User: An arginine sits on a strand of my target, a BapA/Bap/LapF family prefix-like domain-containing protein from Acinetobacter. How does this antibody Fv meet it?

Target: MKEIQLINKKTKEKIQMNADTVRIDQSSIVKIKISKSDIVQMSQDGTNLILVLRSGERLVVENFYANNHEDLTSSLVIEEQSGTLCG

Starting Fv: VH: EVQLVESGGGLVQPGGSLRLSCAASGFSLNKYYMHWVRQAPGKGLEWVASISPDGETTSYADSVKGRFTISADTSKNTAYLQMNSLRAEDTAVYYCARDSITSAKYWGQGTLVTVSS VL: DIQMTQSPSSLSASVGDRVTITCRASQSIYSFLAWYQQKPGKAPKLLIYSASSLQSGVPSRFSGSRSGTDFTLTISSLQPEDFATYYCQQLFDYLVTFGQGTKVEIK

Predicted complex (target, then binder):
Amino acid sequence: MKEIQLINKKTKEKIQMNADTVRIDQSSIVKIKISKSDIVQMSQDGTNLILVLRSGERLVVENFYANNHEDLTSSLVIEEQSGTLCG
Amino acid sequence: EVQLVESGGGLVQPGGSLRLSCAASGFSLNKYYMHWVRQAPGKGLEWVASISPDGETTSYADSVKGRFTISADTSKNTAYLQMNSLRAEDTAVYYCARDSITSAKYWGQGTLVTVSS
Amino acid sequence: DIQMTQSPSSLSASVGDRVTITCRASQSIYSFLAWYQQKPGKAPKLLIYSASSLQSGVPSRFSGSRSGTDFTLTISSLQPEDFATYYCQQLFDYLVTFGQGTKVEIK
């Protein structure tokens, strides 16, 4: 499981969690606390974003690419352990 | 041309040890997940072990955990499967395969391991 | 562990038949499923990746589809070279799992 923060782009509501799978229903900033070097591949599965990690784990953000988010795109932010944001 | 060549199979007694090699050519071993997959005579495919591109993450099927060790030597572009405490049920053809995350496109020809007294 | 239940275990068919083979995953694997063909004495050959994407060099009579956790391999018009054993493989987690296999035989 990884530390994940969801920030709703419209309401600015923040949700903090530890999970392997999260589902967003609104365009969101998805902050994931992992080393960028641990990401082997980013792939799209329908509307879902899937991160393949070096450990073999998958992190899933369901509905990341959904167009029912009022044309606002969701954003992924990789938050290194040092707190540096990566885009 | 991508090629994988397994070697090191043979006849071994129960409790014995064997090391399989998977020599890779046409790509750098340090860029792909590598897998060992086995097939007992007349049976289906069974995943055995995996190693990450950097060699630091390994995983094993429960049936072999604690007995088998996957490793890689990037200077020889070769993956290995060290098999200890072998049992009759380990008898199989052993394949190595290169993972592209969504599939295993490249497979070796297989090497036969027979565990019999 | 993610279990892959493949059916049928075998089938008999004639050249020209439409053949359908299914795999069901015990949990969501999204589209992380591959289909392989294996002939006796040979390594498996990749047919379909990402549930529905046709591998380069594979004839278009092969197709894959997904409905939730149910995955289907279809051969639209069976050819003599298609008599083989077929396997599905999930690649969603690090404990990669194969289905039990489906042997397609000449009727």
């Amino acid at each position: 499981m990884k530390e994940i923060q969801l920030i709703n782009k419209k309401t600015k509501e923040k949700i903090q969690m530890n999970a392997d799978t999260v589902r967003i229903d609104q365009s969101s900033i998805v902050k994931i606390k992992i080393s960028k070097s641990d990401i082997v591949q980013m792939s799209q599965d329908g509307t879902n974003l899937i991160l393949v990690l070096r450990s073999g784990e998958r992190l899933v953000v369901e509905n990341f690419y959904a167009n029912n988010h009022e044309d606002l795109t969701s954003s992924l932010v990789i938050e290194e352990q040092s707190g540096t944001l990566c885009g | 041309e991508v090629q994988l060549v397994e070697s090191g199979g043979g006849l071994v007694q129960p409790g014995g040890s064997l090391r399989l090699s998977c020599a890779a050519s046409g790509f750098s071993l340090n860029k792909y997940y590598m897998h060992w997959v086995r097939q007992a005579p007349g049976k289906g495919l069974e995943w055995v072990a995996s190693i990450s591109p950097d060699g630091e993450t390994t995983s094993y099927a429960d049936s072999v955990k604690g007995r088998f060790t996957i490793s890689a030597d990037t200077s020889k572009n070769t993956a290995y499967l060290q098999m200890n405490s072998l049992r009759a049920e380990d008898t199989a053809v052993y394949y190595c395969a290169r993972d592209s995350i969504t599939s295993a496109k490249y497979w070796g020809q297989g090497t036969l391991v027979t565990v019999s007294s | 562990d993610i279990q892959m239940t493949q059916s049928p275990s075998s089938l008999s068919a004639s050249v020209g038949d439409r053949v359908t083979i299914t795999c069901r995953a015990s949990q969501s694997i999204y589209s992380f499923l591959a289909w392989y063909q294996q002939k006796p004495g040979k390594a498996p050959k990749l047919l379909i990746y990402s549930a529905s994407s046709l591998q380069s060099g594979v004839p278009s009579r092969f197709s894959g589809s997904r409905s939730g956790t149910d995955f289907t391999l279809t051969i639209s018009s069976l050819q003599p070279e298609d008599f083989a054993t077929y396997y599905c493989q999930q690649l969603f987690d690090y404990l990669v799992t194969f289905g039990q296999g489906t042997k397609v035989e000449i009727k």

Model: Numbering each chain sequentially, target Arg58 hydrogen-bonds to the backbone of light-chain Leu91 and Phe92. Nearby, target Val40, Ile50, Val52 and Val60 offer hydrophobic surface, while target Asp45 and Arg54 form salt bridges. All structures and binding effects here come from computation, not experiment.

User: What happens with light-chain phenylalanine 32 to glutamine and phenylalanine 92 to valine?

Model: Predicted affinity decreases sharply against the parent, meaning the best design so far. The parent's rings cover target Ile50, Val52, Arg58 and Val60. Polar glutamine and small valine probably cover them poorly, though the candidate has no reliable pose.

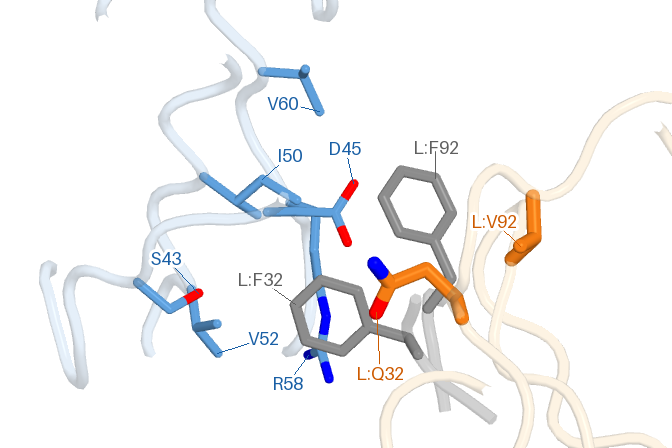
Light-chain Gln32 and Val92 overlaid on the parent's pose near target Ile50 and Arg58, with old side chains gray, new ones orange and the target blue. Dashes in these pictures mark polar contacts in a single prediction; a bond that most other predictions lack is treated as absent in the text.

User: And heavy-chain tyrosine 33 to proline with serine 100 to tyrosine?

Model: This candidate ranks far lower. Proline cannot supply Tyr33's hydrogen bond to the target Arg54 backbone, while Ser100 has no stable contact to lose. Without a dependable pose, the cause stays open.

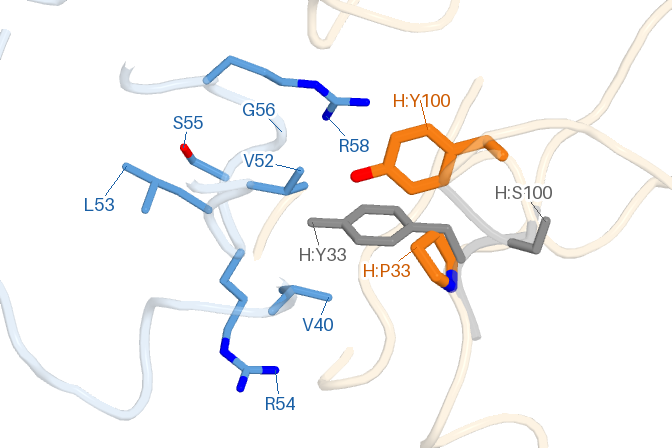
Heavy-chain Pro33 and Tyr100 overlaid on the parent's pose near target Arg54 and Arg58.

User: Heavy-chain tyrosine 33 to tryptophan, with light-chain tyrosine 30 to serine?

Model: The predicted effect is strongly negative, and the pose is uncertain. Light-chain Tyr30 lies against target Asp45, Ile50 and Val60 and hydrogen-bonds to target Glu62. Serine lacks that reach, and tryptophan may crowd its site, but neither is tested alone.

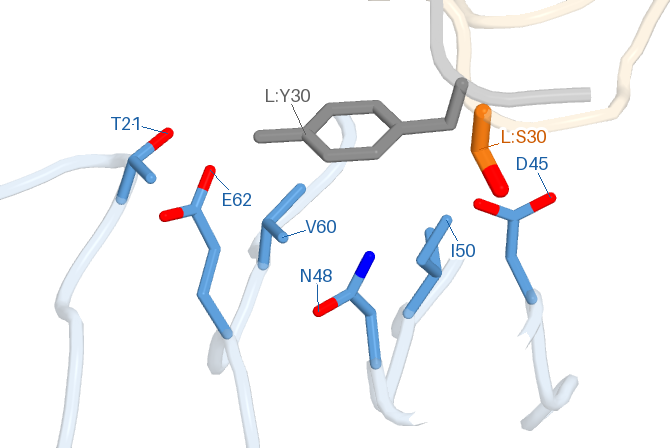
Light-chain Ser30 overlaid on the parent's pose near target Asp45, Ile50 and Glu62.

User: What about heavy-chain isoleucine 101 to glycine, with light-chain tyrosine 30 to serine and aspartate 93 to asparagine?

Model: Predicted affinity increases greatly, making this the parent. The pose shifts: Ile101's packing on target Val40, Gln41 and Val52 gives way to a Gly101 backbone hydrogen bond with target Arg58. Heavy-chain Tyr32 and Tyr33 now engage target Gln41, and Tyr33 reaches target Val52.

Light-chain Ser30 hydrogen-bonds to target Asp20, Asn93 remains marginal, and light-chain Ser31 and Arg66 release target Asp45. Removing bulk may allow this new seating, though the changes share the credit.

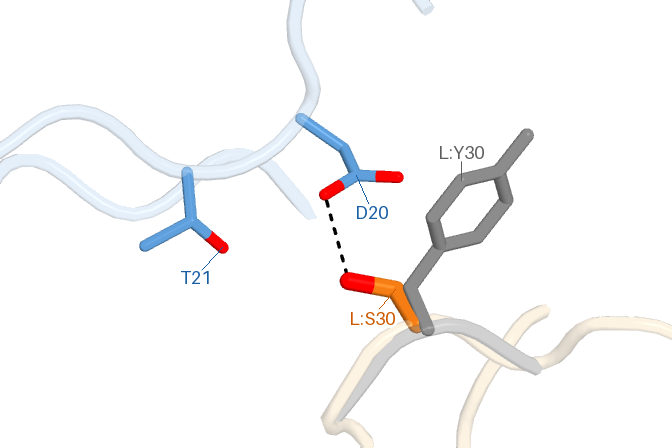
Light-chain Ser30 near target Asp20 and Thr21, with the old binder overlaid on the new pose.

User: Heavy-chain tyrosine 33 to phenylalanine, plus light-chain tyrosine 94 to serine?

Model: The pair is predicted to be helpful and becomes the parent. Phe33 loses the hydrogen bond to target Arg54 but keeps its packing on target Val40 and Val52 and its backbone bond to target Gln41. A plain ring plausibly suits those valines. Light-chain position 94 only grazes the target either way, and either change could be responsible.

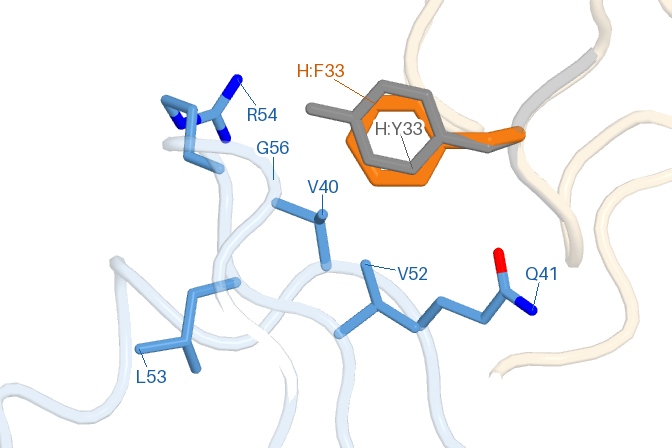
Heavy-chain tyrosine 33 to phenylalanine beside target Val40, Gln41 and Val52.

User: How about heavy-chain glycine 101 to proline and alanine 104 to leucine, with light-chain phenylalanine 92 to leucine?

Model: It ranks much lower. Pro101 adds packing on target Ile50 and Val52, Leu92 gains a backbone bond to target Arg58, and Leu104 makes no lasting contact. However, heavy-chain Phe33's bond and Pro53's packing with target Gln41 disappear, suggesting a disturbed fit.

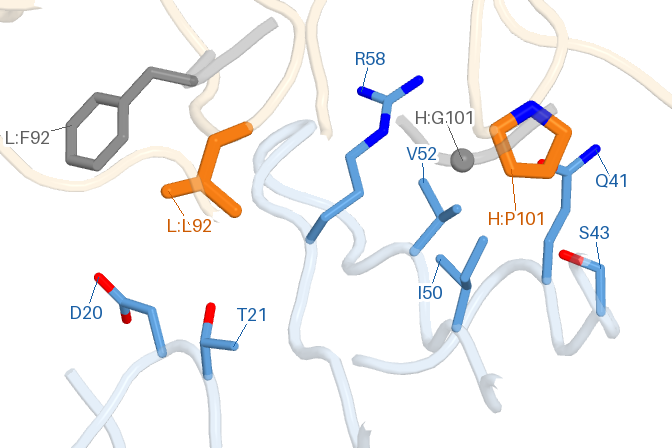
Heavy-chain Pro101 and light-chain Leu92 with target Ile50, Val52 and Arg58.

User: Heavy-chain tyrosine 32 to phenylalanine and proline 53 to serine?

Model: A large decrease in predicted affinity follows. Phe32 still rests on target Gln41. Ser53 trades proline's packing on target Val40 and Gln41 for a hydrogen bond to Val40's backbone, and heavy-chain Thr57 loses its bond to target Arg54. Proline's rigidity may help hold this loop.

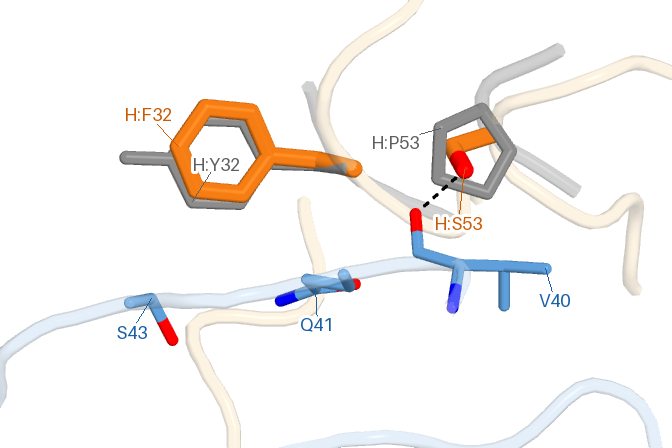
Heavy-chain Phe32 and Ser53 beside target Val40 and Gln41.

User: What does heavy-chain lysine 31 to aspartate do alongside light-chain leucine 91 to isoleucine?

Model: The predicted effect is negative. Heavy-chain position 31 stays peripheral. Ile91 still packs against target Arg58 but loses leucine's backbone bond to it, perhaps because branching near the backbone alters the loop.

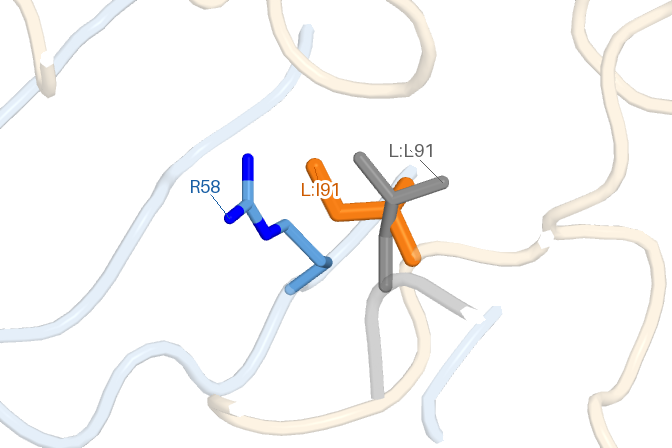
Light-chain leucine 91 to isoleucine beside target Arg58.

User: Heavy-chain threonine 102 to tyrosine, with light-chain serine 30 to arginine?

Model: This candidate ranks lower. Tyr102 extends threonine's contact with target Ile50 to target Asp45, Asn48 and Val60, and Arg30 forms a salt bridge with target Asp20. Light-chain Tyr49 leaves target Asp45, but the contacts do not clearly explain the decline.

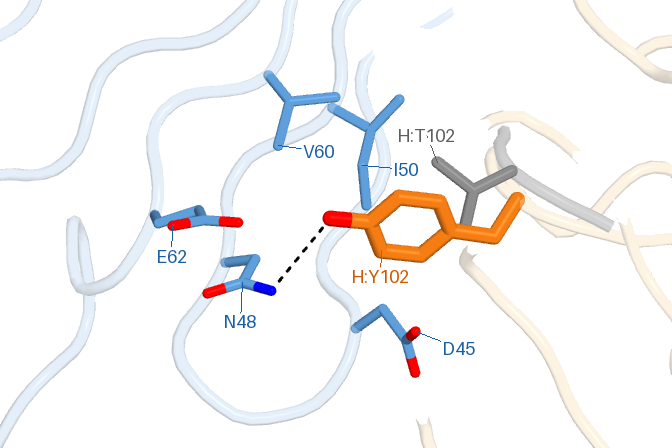
Heavy-chain threonine 102 to tyrosine among target Asp45, Asn48, Ile50 and Val60.

User: And heavy-chain lysine 31 to aspartate with alanine 104 to phenylalanine?

Model: These changes are predicted to be harmless, with no clear gain, so the parent stays. Position 31 only brushes target Gln41 and position 104 has no stable contact, before or after. That hints that light-chain Ile91 explains the earlier Asp31 candidate's decline.

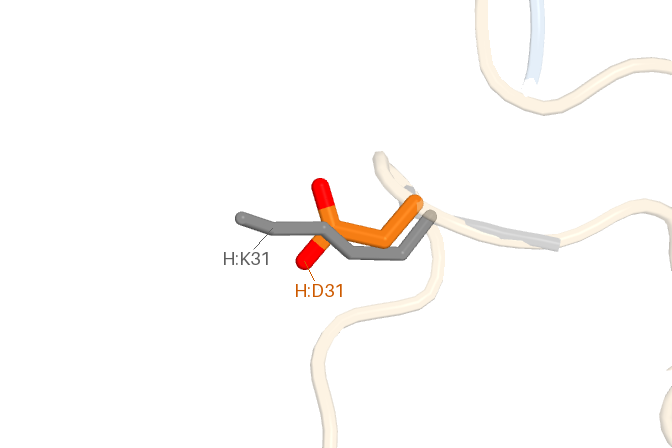
Heavy-chain lysine 31 to aspartate, with no target residue close enough to draw.

User: Heavy-chain threonine 57 to tryptophan and aspartate 99 to glycine, plus light-chain leucine 91 to alanine?

Model: Predicted affinity decreases steeply, and no trustworthy pose emerges. In the parent, Thr57 hydrogen-bonds to target Arg54, while Asp99 forms a salt bridge with target Arg58 and Leu91 packs against it. The changes probably undermine the hold on both arginines.

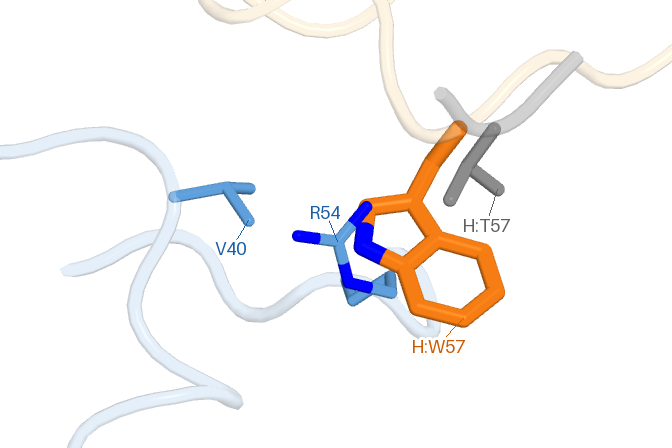
Heavy-chain Trp57 overlaid on the parent's pose near target Val40 and Arg54.

User: What about heavy-chain lysine 31 to phenylalanine and aspartate 54 to alanine, with light-chain phenylalanine 32 to leucine?

Model: The combination is predicted to be very harmful. Lys31 is peripheral, but alanine cannot keep Asp54's salt bridge to target Arg54, and leucine is smaller than the ring covering target Asp20, Arg58 and Val60. Both are plausible costs, though the pose is unresolved.

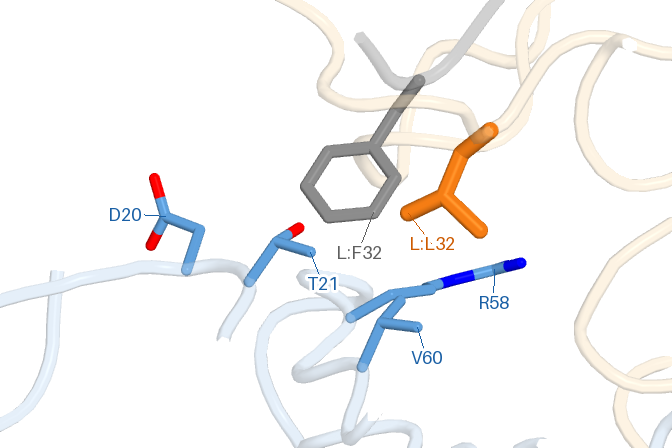
Light-chain phenylalanine 32 to leucine near target Asp20, Arg58 and Val60.

User: Heavy-chain proline 53 to glutamine and glycine 101 to proline?

Model: It ranks far below the parent, with no convincing pose. Glutamine replaces the compact ring on target Val40 and Gln41, while proline stiffens the backbone that bonds to target Arg58. Either could disrupt the fit.

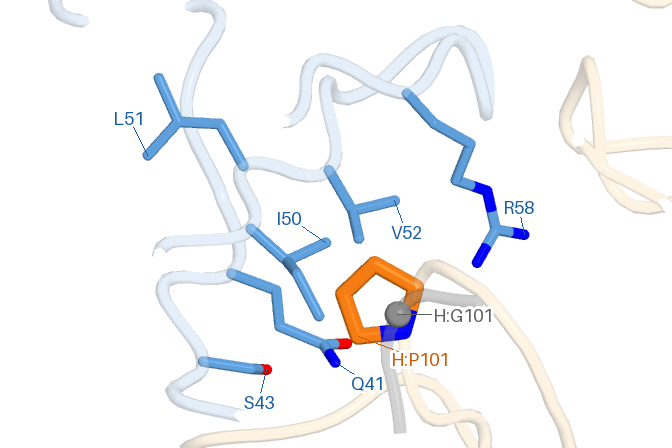
Heavy-chain Pro101 overlaid on the parent's pose near target Ile50, Val52 and Arg58.

User: Heavy-chain aspartate 99 to asparagine with glycine 101 to alanine?

Model: The predicted effect is large and negative. Neutral Asn99 loses the salt bridge to target Arg58 and the backbone bond to target Gln41. Ala101 keeps its bond to target Arg58 and touches target Ile50, but heavy-chain Tyr32 and Pro53 leave target Gln41. Lost charge, added bulk or both may be responsible.

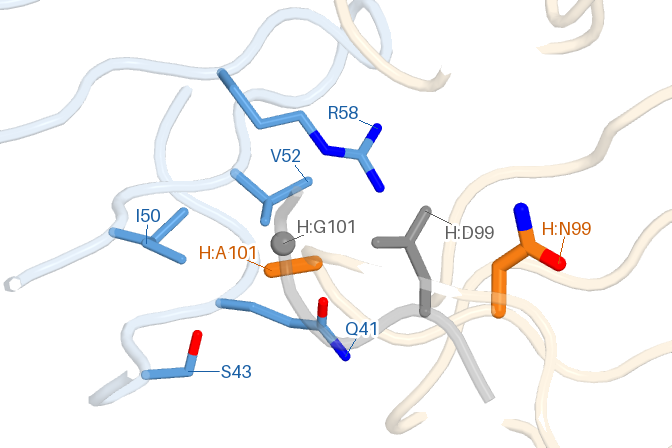
Heavy-chain Asn99 and Ala101 with target Gln41, Ile50 and Arg58.

User: And heavy-chain tyrosine 32 to leucine with threonine 102 to arginine?

Model: Predicted affinity decreases. Leu32 still meets target Gln41, and Arg102 keeps target Ile50 while adding target Val60 and a salt bridge to target Asp45. As with Tyr102, light-chain Tyr49 loses target Asp45, so a large residue here may displace it.

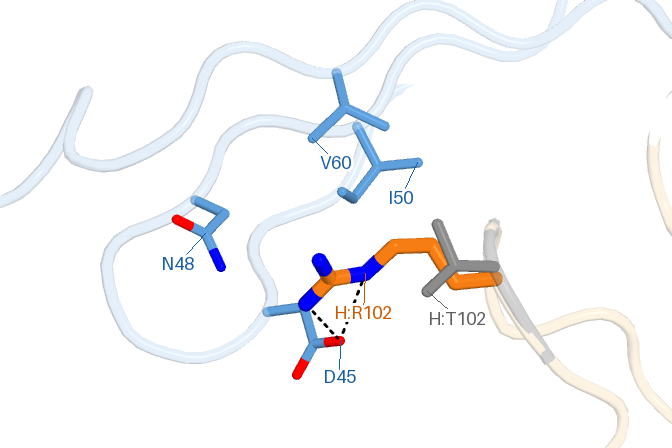
Heavy-chain threonine 102 to arginine near target Asp45, Ile50 and Val60.

User: Which design is best overall?

Model: The one carrying heavy-chain Phe33 and Gly101 with light-chain Ser30, Asn93 and Ser94. It ranks far above the start, with moderate confidence in its predicted interface.

Final Fv: VH: EVQLVESGGGLVQPGGSLRLSCAASGFSLNKYFMHWVRQAPGKGLEWVASISPDGETTSYADSVKGRFTISADTSKNTAYLQMNSLRAEDTAVYYCARDSGTSAKYWGQGTLVTVSS VL: DIQMTQSPSSLSASVGDRVTITCRASQSISSFLAWYQQKPGKAPKLLIYSASSLQSGVPSRFSGSRSGTDFTLTISSLQPEDFATYYCQQLFNSLVTFGQGTKVEIK

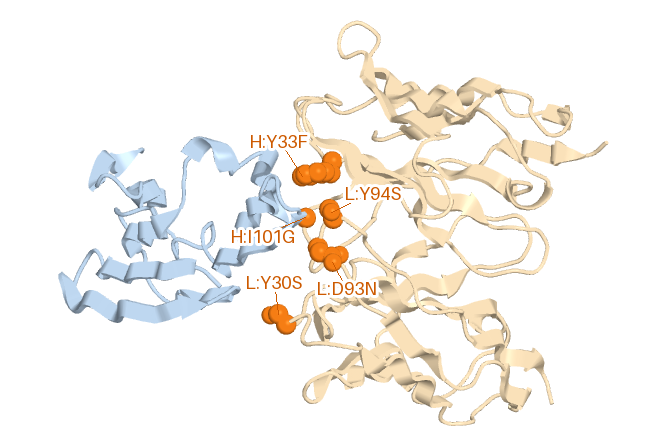
The final complex, with the target pale blue, the binder pale orange and side chains that differ from the start as orange spheres.

User: So what does this target want?

Model: The predictions favor surrounding target Arg58 with an acid at heavy-chain 99, a glycine backbone at heavy-chain 101, and light-chain Leu91 and Phe32. Target Val40, Gln41 and Val52 suit heavy-chain Phe33, flanked by Tyr32 and Pro53. Target Arg54 pairs with acidic heavy-chain Asp54 and small, polar Thr57.

Because changes come in groups, these preferences are inferences. They argue against removing those acids, replacing heavy-chain Pro53, or enlarging heavy-chain 101 and 102, even when the larger side chain adds contacts.